The target was the DNA N-6-adenine-methyltransferase of Haemophilus phage HP1: MMTKSNTKKSDKDLWATPWWVFHYAEQYFNIKFDLDTCAMEHNTKVKNFITPEQNTLTADWQGRYCWMNPPYSNPLPFVLRAISQSVLHNKTVVMLLNVDGSTKWFDMCVRNAKEIVYITNSRIPFINNETGEETDQNNKPQMLVLFEPKAPYGSLKSSYVSLHEMKEKGMLQ

The starting design was a 94-residue minibinder: MLVVVTETEERADEVVELLKEGVKNFFEDEGLENPDEKRIATLMGVRKVGDEYVIDLPGLELSEEIQEVVDELDEEEVASGEERFELAREAVES

Structure prediction before any mutation:
């Protein structure tokens, strides 16, 4: 009963990404992440990470290849942070975001990213940070967004991967 | 991205203040908490390149609030597309 009340306003802010999503991103983009920009000790994908208390929007990012799975309730400030870190501080940033094509932050991604990989045919089963169990309640599609400091403005490449293929490839290494 | 180039530090300071107001207006219009100076500093780059001053504001160039500021600038101060890309990237690498 109590667990049901947590599925509303903050579900996406409480969920962790499965490891095979992270591994797929490293393989597909051929990078090794050295910073997790939005994590807690128990769910970080990278040993070097930034917590909510440290606040990724203002803290120094001590990494070159950054993974960002931000809170989904308000992604705009995090998208701006990723773009600014890439352009102003020479960082590669990969974000995991919902697809929401009418938003200003989606438009910012389209104009500033080198590549967006759309995840098709199903939804990521995010992991509840309190229980460690996968959820089947994710109703939105996701995308991986790559910001690179040398990508020309407006030169977006759009790519697609089925969730099944992402899982297969991410679980192989 | 928006890149502004000025010939004097005084003019660069003026442009920076105008852009800060544009950023604050954008945050307010989006219903976001108004940014303090630390947050604003994360969004904007200011550097000297030779005898010129280069101001970068990535990500916000198409917002109405920023475009209102751009409309008040001298056309010659706003870098062209190709020039804008090179100025922003070279400064980051140096």
């Amino acid at each position: 009963m109590m667990t049901k009340s947590n599925t509303k306003k903050s579900d996406k802010d409480l969920w962790a990404t499965p490891w095979w999503v992270f591994h797929y991103a490293e393989q597909y983009f051929n990078i090794k992440f050295d910073l997790d920009t939005c994590a807690m000790e128990h769910n970080t994908k990278v040993k070097n990470f930034i917590t909510p208390e440290q606040n990724t929007l203002t803290a120094d990012w001590q990494g070159r290849y950054c993974w960002m799975n931000p809170p989904y309730s308000n992604p705009l400030p995090f998208v701006l942070r990723a773009i600014s870190q890439s352009v102003l501080h020479n960082k590669t940033v990969v974000m995991l975001l919902n697809v929401d094509g009418s938003t200003k932050w989606f438009d910012m991604c389209v104009r500033n990213a080198k590549e967006i990989v759309y995840i098709t045919n199903s939804r990521i089963p995010f992991i509840n940070n309190e229980t460690g169990e996968e959820t089947d309640q994710n109703n939105k599609p996701q995308m991986l967004v790559l910001f690179e400091p040398k990508a020309p403005y407006g030169s977006l490449k759009s790519s697609y991967v089925s969730l099944h293929e992402m899982k297969e490839k991410g679980m192989l290494q | 991205m928006l890149v502004v180039v000025t010939e004097t530090e005084e003019r660069a300071d003026e442009v920076v203040e105008l852009l800060k107001e544009g950023v604050k207006n954008f945050f307010e219009d989006e219903g976001l908490e108004n940014p303090d100076e630390k947050r604003i500093a994360t969004l904007m780059g200011v550097r000297k390149v030779g005898d010129e001053y280069v101001i970068d504001l990535p990500g916000l160039e198409l917002s109405e609030e920023i475009q209102e500021v751009v409309d008040e600038l001298d056309e010659e101060e706003v870098a062209s597309g190709e020039e804008r890309f090179e100025l922003a990237r070279e400064a980051v690498e140096s």

The site centred on a helical stretch of the target bearing Leu76, Pro77, Leu80, Arg81, Ser84, Val87 and Leu88. Around it lay Lys104, Met108 and Arg111, also helical, and loop residues including Leu57, Thr58 and Tyr153. All structures and outcomes here were computed, and none came from an assay. Each mutant was built on and compared with the reference, the best design up to that point.

## Position 92

Binder Val92, in helix 4, only grazed target Val87 and Asn90. The mutation p.Val92Leu made predicted binding far weaker. The mutant could not be placed reliably on the target, so no contacts explained the loss, and the starting design remained the reference.

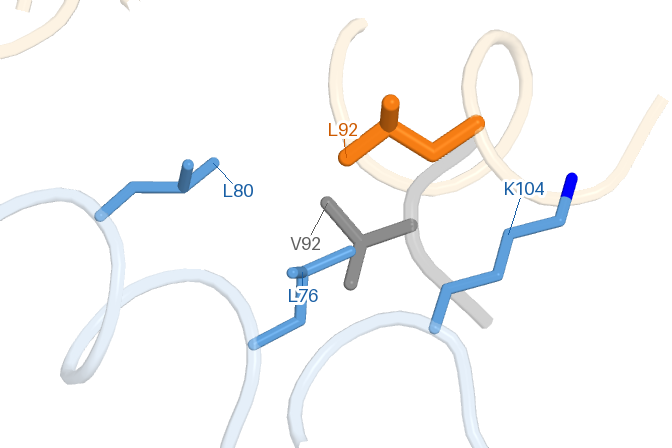
Close-up of p.Val92Leu with the old binder laid onto the new pose, showing the old side chain in gray, the new in orange, and target Leu76, Leu80 and Lys104 in blue. Only one of the repeated predictions is pictured each time, with dashes for its possible hydrogen bonds; a bond that most other predictions lack is treated as absent in the text.

## Position 39

Binder Arg39, in helix 2, lay against target Leu57 and Thr58 and hydrogen-bonded to the Pro77 backbone. When p.Arg39Phe was modeled, it appeared to enhance binding, and the mutant became the reference. The ring met target Leu57, Pro77 and Arg81, while binder Thr42 gained a hydrogen bond to Arg81. Phenylalanine probably suited this largely nonpolar patch and avoided putting two positive charges together.

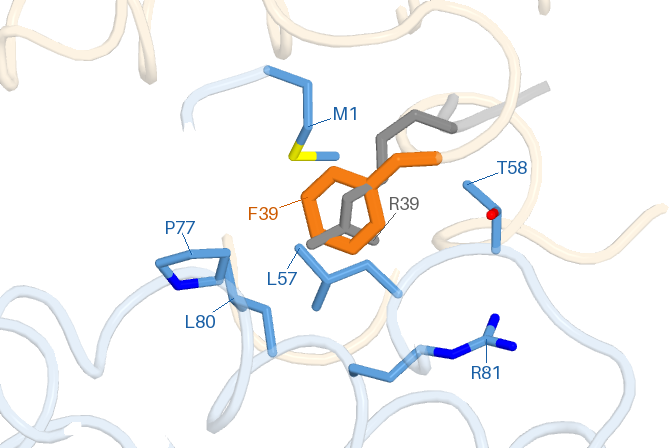
Close-up of p.Arg39Phe with target Leu57, Thr58, Pro77, Leu80 and Arg81.

## Positions 38 and 39

In binder helix 2, Lys38 touched target Thr58, and Phe39 covered Leu57, Pro77 and Arg81. As I read the prediction, p.Lys38Tyr with p.Phe39Asn was a loss for binding, and neither was kept. Tyr38 took over target Leu57 and Pro77, while Asn39 met Thr58. A neighbouring ring apparently could not replace Phe39, though the two effects were not separated.

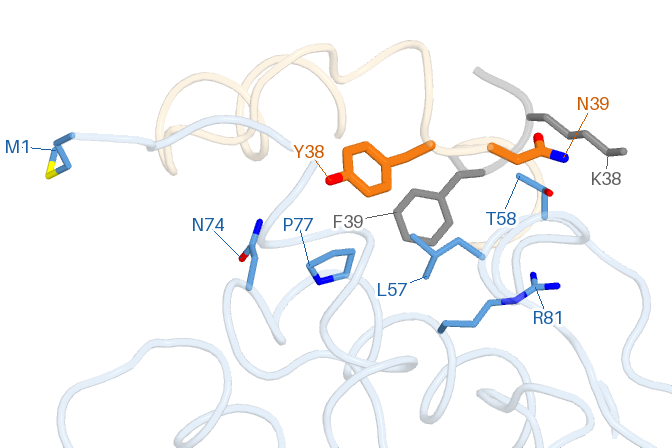
Close-up of p.Lys38Tyr and p.Phe39Asn with target Leu57, Thr58, Pro77 and Arg81.

## Position 32

Binder Leu32, in a loop, brushed target Asn74, Leu76 and Pro77. With p.Leu32Val, computed binding was about the same, and the reference stood. Valine kept only a faint contact with Asn74, suggesting that shortening this loosely engaged side chain cost little.

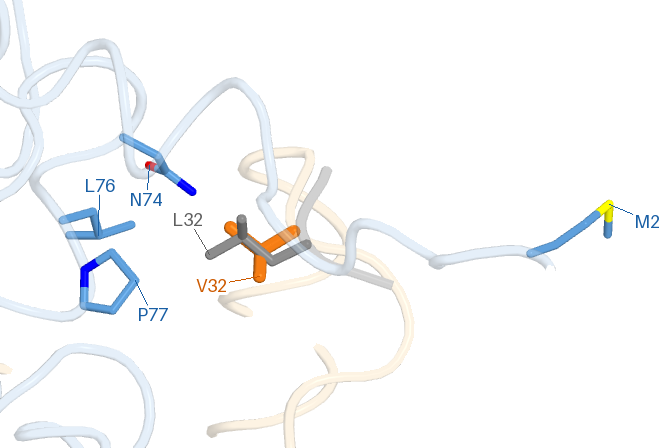
Close-up of p.Leu32Val with target Asn74, Leu76 and Pro77.

## Position 38

Binder Lys38 rested on target Thr58. The charge reversal p.Lys38Glu was modeled and appeared to leave binding essentially unaffected, so lysine stayed. Glutamate touched the same uncharged threonine, which presumably had little preference between the charges.

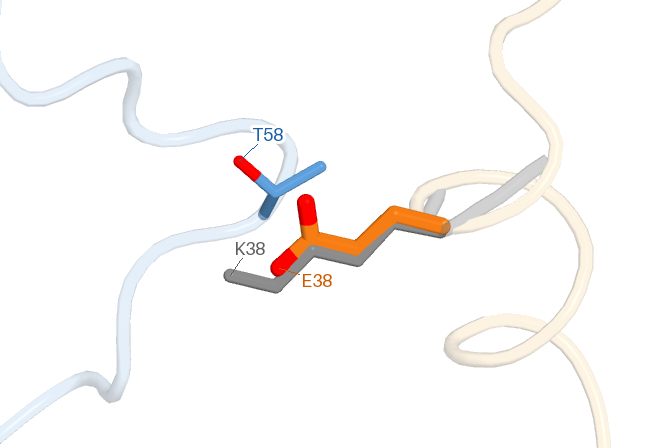
Close-up of p.Lys38Glu with target Thr58.

## Position 26

Binder Phe26, in helix 1, sat against target Leu76 and Met108. To my eye, p.Phe26Trp was a predicted loss for binding, and it was dropped. Tryptophan kept both partners, but contacts shifted elsewhere: binder Phe27 left target Leu76, and binder Glu61 lost its hydrogen bond to Tyr153. The larger ring may have nudged the binder out of its fit.

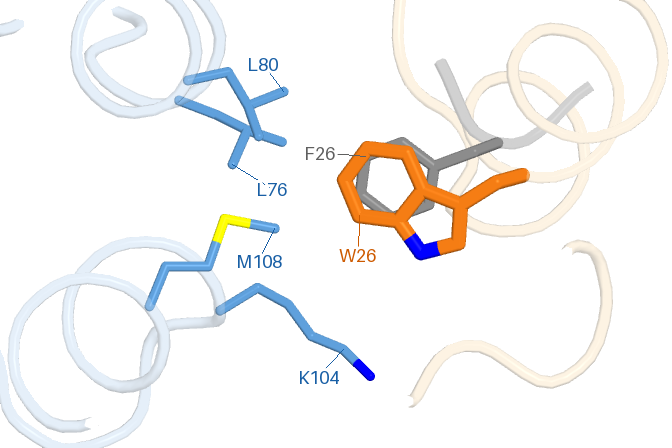
Close-up of p.Phe26Trp with target Leu76, Leu80, Lys104 and Met108.

## Position 59

Binder Gly59, in a loop, skimmed target Leu80, Ile83, Met108 and Asn112. Introducing p.Gly59Asp made predicted binding far weaker, so glycine stayed. Aspartate reached target Met108, Arg111 and Asn112 and hydrogen-bonded to Asn112 and Tyr153. However, binder Pro58 lost Ser84 and Leu88, and binder Phe26 lost Met108. Fitting a charged side chain into this partly hydrophobic space probably displaced packing worth more than the new bonds.

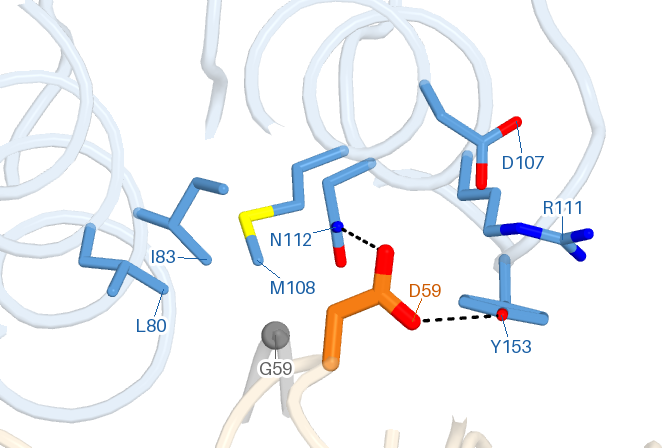
Close-up of p.Gly59Asp with target Leu80, Ile83, Met108, Arg111, Asn112 and Tyr153.

## Positions 27 and 39

Binder Phe27, in helix 1, contacted target Leu76 and Leu80, while Phe39 lay on Leu57, Pro77 and Arg81. Modeled together, p.Phe27Leu and p.Phe39Asp appeared to impair binding severely, and the reference stood. No dependable pose emerged. A carboxylate on the nonpolar patch was a plausible cause, but this pair could not isolate it.

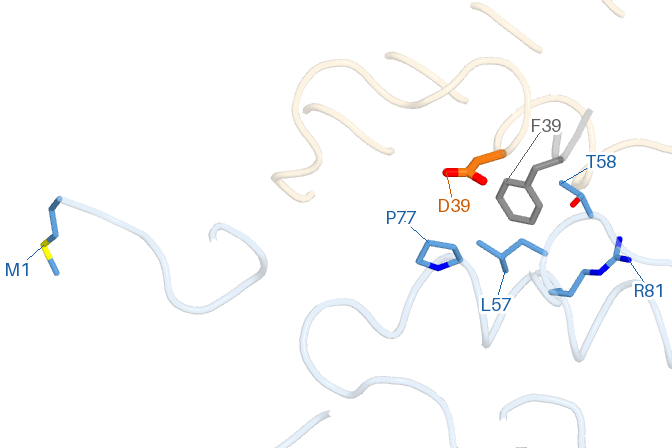
Close-up of p.Phe39Asp with target Leu57, Thr58, Pro77 and Arg81.

## Positions 42 and 92

Binder Thr42, in helix 2, hydrogen-bonded to target Arg81, and Val92 now touched target Lys150. I read p.Thr42Asp with p.Val92Leu as a slight predicted gain for binding, and both entered the reference. Asp42 formed a salt bridge with Arg81, and Leu92 found a hydrophobic partner in target Val87. Either could have helped. Since p.Val92Leu alone had fared very badly in the starting design, its effect seemed to depend on the rest of the binder.

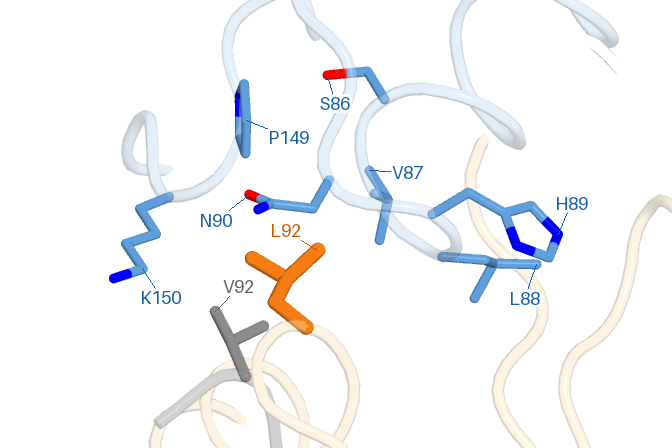
Close-up of p.Val92Leu with target Val87, Asn90, Pro149 and Lys150.

## Positions 27 and 85

Binder Phe27 now pressed on target Leu76, Pro77 and Leu80, whereas Phe85, in helix 4, had no consistent target partner. Together, p.Phe27Leu and p.Phe85Lys made predicted binding slightly stronger, and both were carried forward. Leu27 only grazed Leu76 and Leu80, and Lys85 made no lasting contact. Binder Glu30 gained target Leu76, and binder Leu32 moved from Leu76 to Pro77. The smaller residue at 27 may have let its neighbours settle, although Lys85 could also have contributed.

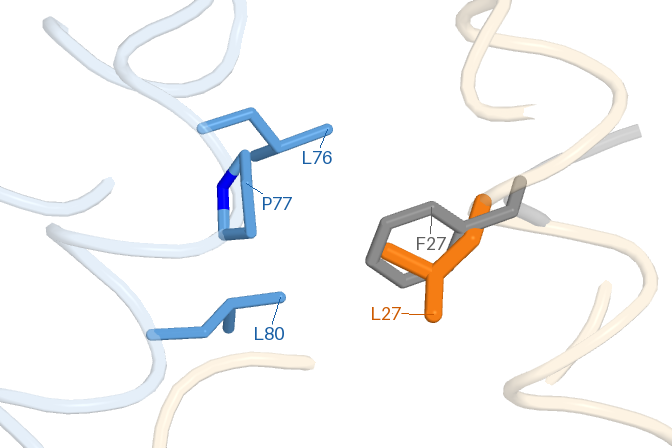
Close-up of p.Phe27Leu with target Leu76, Pro77 and Leu80.

## Positions 41 and 44

Binder Ala41, in helix 2, had no stable target contact, and loop residue Met44 brushed target Leu88. The model of p.Ala41Ser with p.Met44Ile appeared to leave binding much as it was, and neither was kept. Ser41 remained unengaged and Ile44 still skimmed Leu88, so both positions looked peripheral.

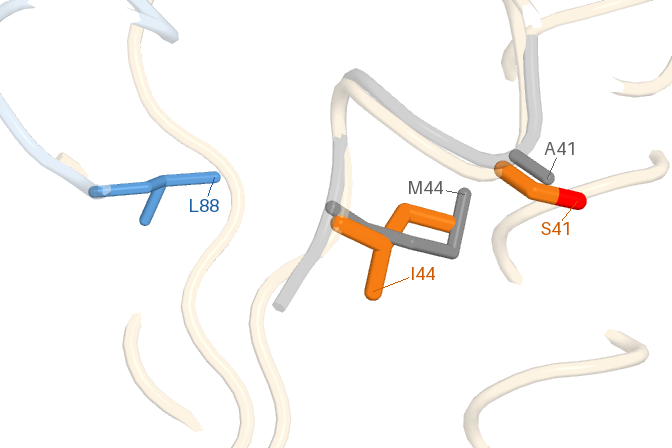
Close-up of p.Ala41Ser and p.Met44Ile with target Leu88.

## Positions 32 and 62

Two binder loop residues, Leu32 and Leu62, rested on target Pro77 and Arg111 respectively. In my reading, p.Leu32Phe with p.Leu62Pro was a computed loss for binding, so both leucines stayed. Phe32 held on to Pro77, but Pro62 scarcely reached Arg111, and binder Glu61 lost its packing against Tyr153. Proline may have distorted the loop by restricting its backbone, though a cost from Phe32 could not be excluded.

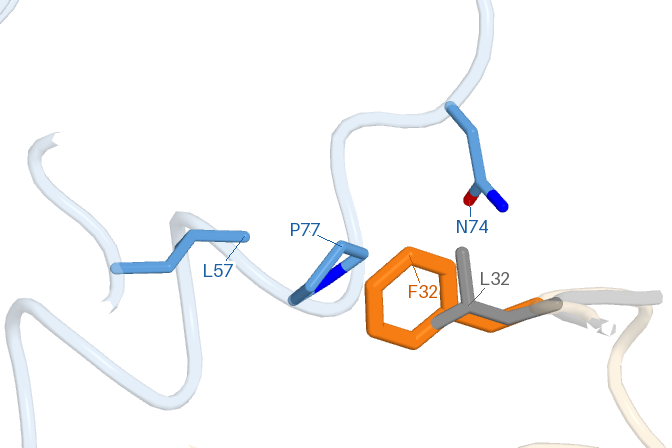
Close-up of p.Leu32Phe with target Leu57, Asn74 and Pro77.

## Position 47

Binder Arg47, in strand 2, had no regular partner on the target. The mutation p.Arg47Tyr made little difference to predicted binding and was not retained. Tyrosine touched target Leu88 only lightly, probably burying too little surface to matter.

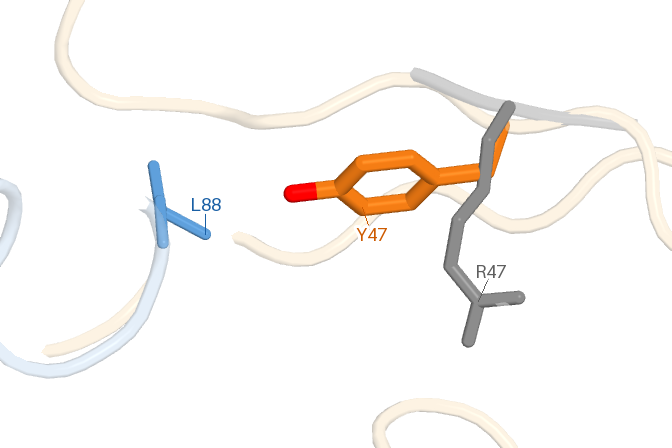
Close-up of p.Arg47Tyr with target Leu88.

## Position 42

Binder Asp42 formed the salt bridge with target Arg81. Its neutral counterpart, p.Asp42Asn, was modeled and appeared to leave binding about the same, so aspartate stayed. Asparagine made only glancing contacts with target Thr58, Arg81, Ser84 and Leu88. The bridge therefore seemed dispensable, which argued against crediting it with the earlier gain.

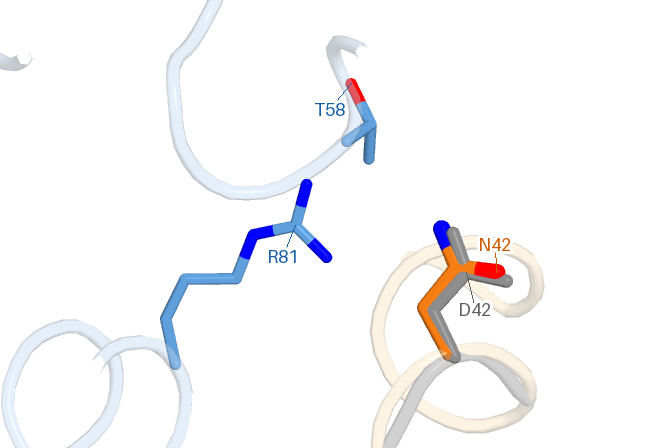
Close-up of p.Asp42Asn with target Thr58 and Arg81.

## Positions 11 and 27

In binder helix 1, Arg11 had no persistent target contact, and Leu27 grazed target Leu76 and Leu80. As I saw it, p.Arg11Lys with p.Leu27Phe was a predicted loss for binding, and the reference stood. The restored ring covered target Leu76, Pro77 and Leu80, but binder Glu30 lost Leu76 and binder Leu32 shifted from Pro77 back to Leu76. This reversed the earlier rearrangement, suggesting that leucine fitted better, although neither comparison changed position 27 alone.

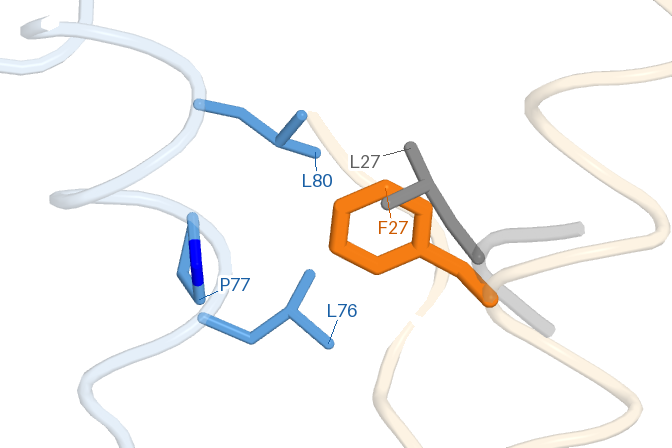
Close-up of p.Leu27Phe with target Leu76, Pro77 and Leu80.

## The resulting design

The best design overall came from the mutant at positions 27 and 85: MLVVVTETEERADEVVELLKEGVKNFLEDEGLENPDEKFIADLMGVRKVGDEYVIDLPGLELSEEIQEVVDELDEEEVASGEERKELAREALES

It carried p.Phe27Leu, p.Arg39Phe, p.Thr42Asp, p.Phe85Lys and p.Val92Leu. Its predicted binding was far better than that of the start, and its interface was modeled with confidence.

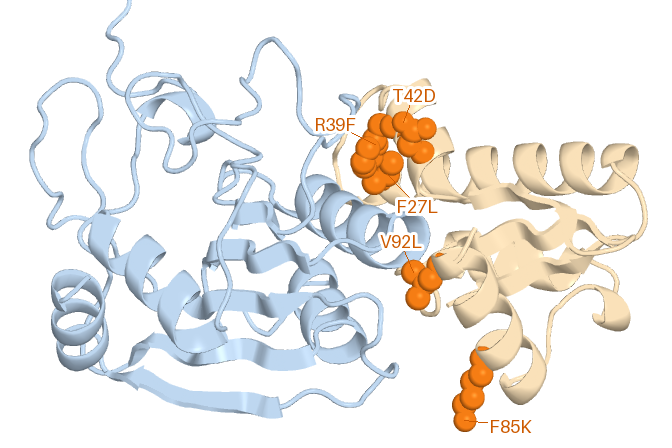
The whole final complex, with the target pale blue, the binder pale orange and the side chains that differ from the start as orange spheres.

The predictions favored a largely hydrophobic interface with closely matched side-chain sizes. The clearest preference was for phenylalanine at binder position 39, against target Leu57 and Pro77. Phenylalanine also suited position 26, on Leu76, Lys104 and Met108, while leucine was tentatively preferred at 27. In the binder loop, Gly59 appeared to leave room for Pro58 to lie across target Ile83, Ser84, Val87 and Leu88, with Leu60 on Leu80, Glu61 on Tyr153 and Leu62 on Arg111. Binder Leu92 reached target Val87 and Pro149, but was favored only alongside other mutations.

Charge seemed to matter little at binder positions 38 and 42, and the substitutions at 41, 44 and 47 were tolerated. The predictions disfavored tryptophan at 26 and especially aspartate at 59 and, on the evidence of paired mutations, asparagine or aspartate at 39 and proline at 62. Overall, they favored preserving snug nonpolar packing over adding polar bonds at its expense.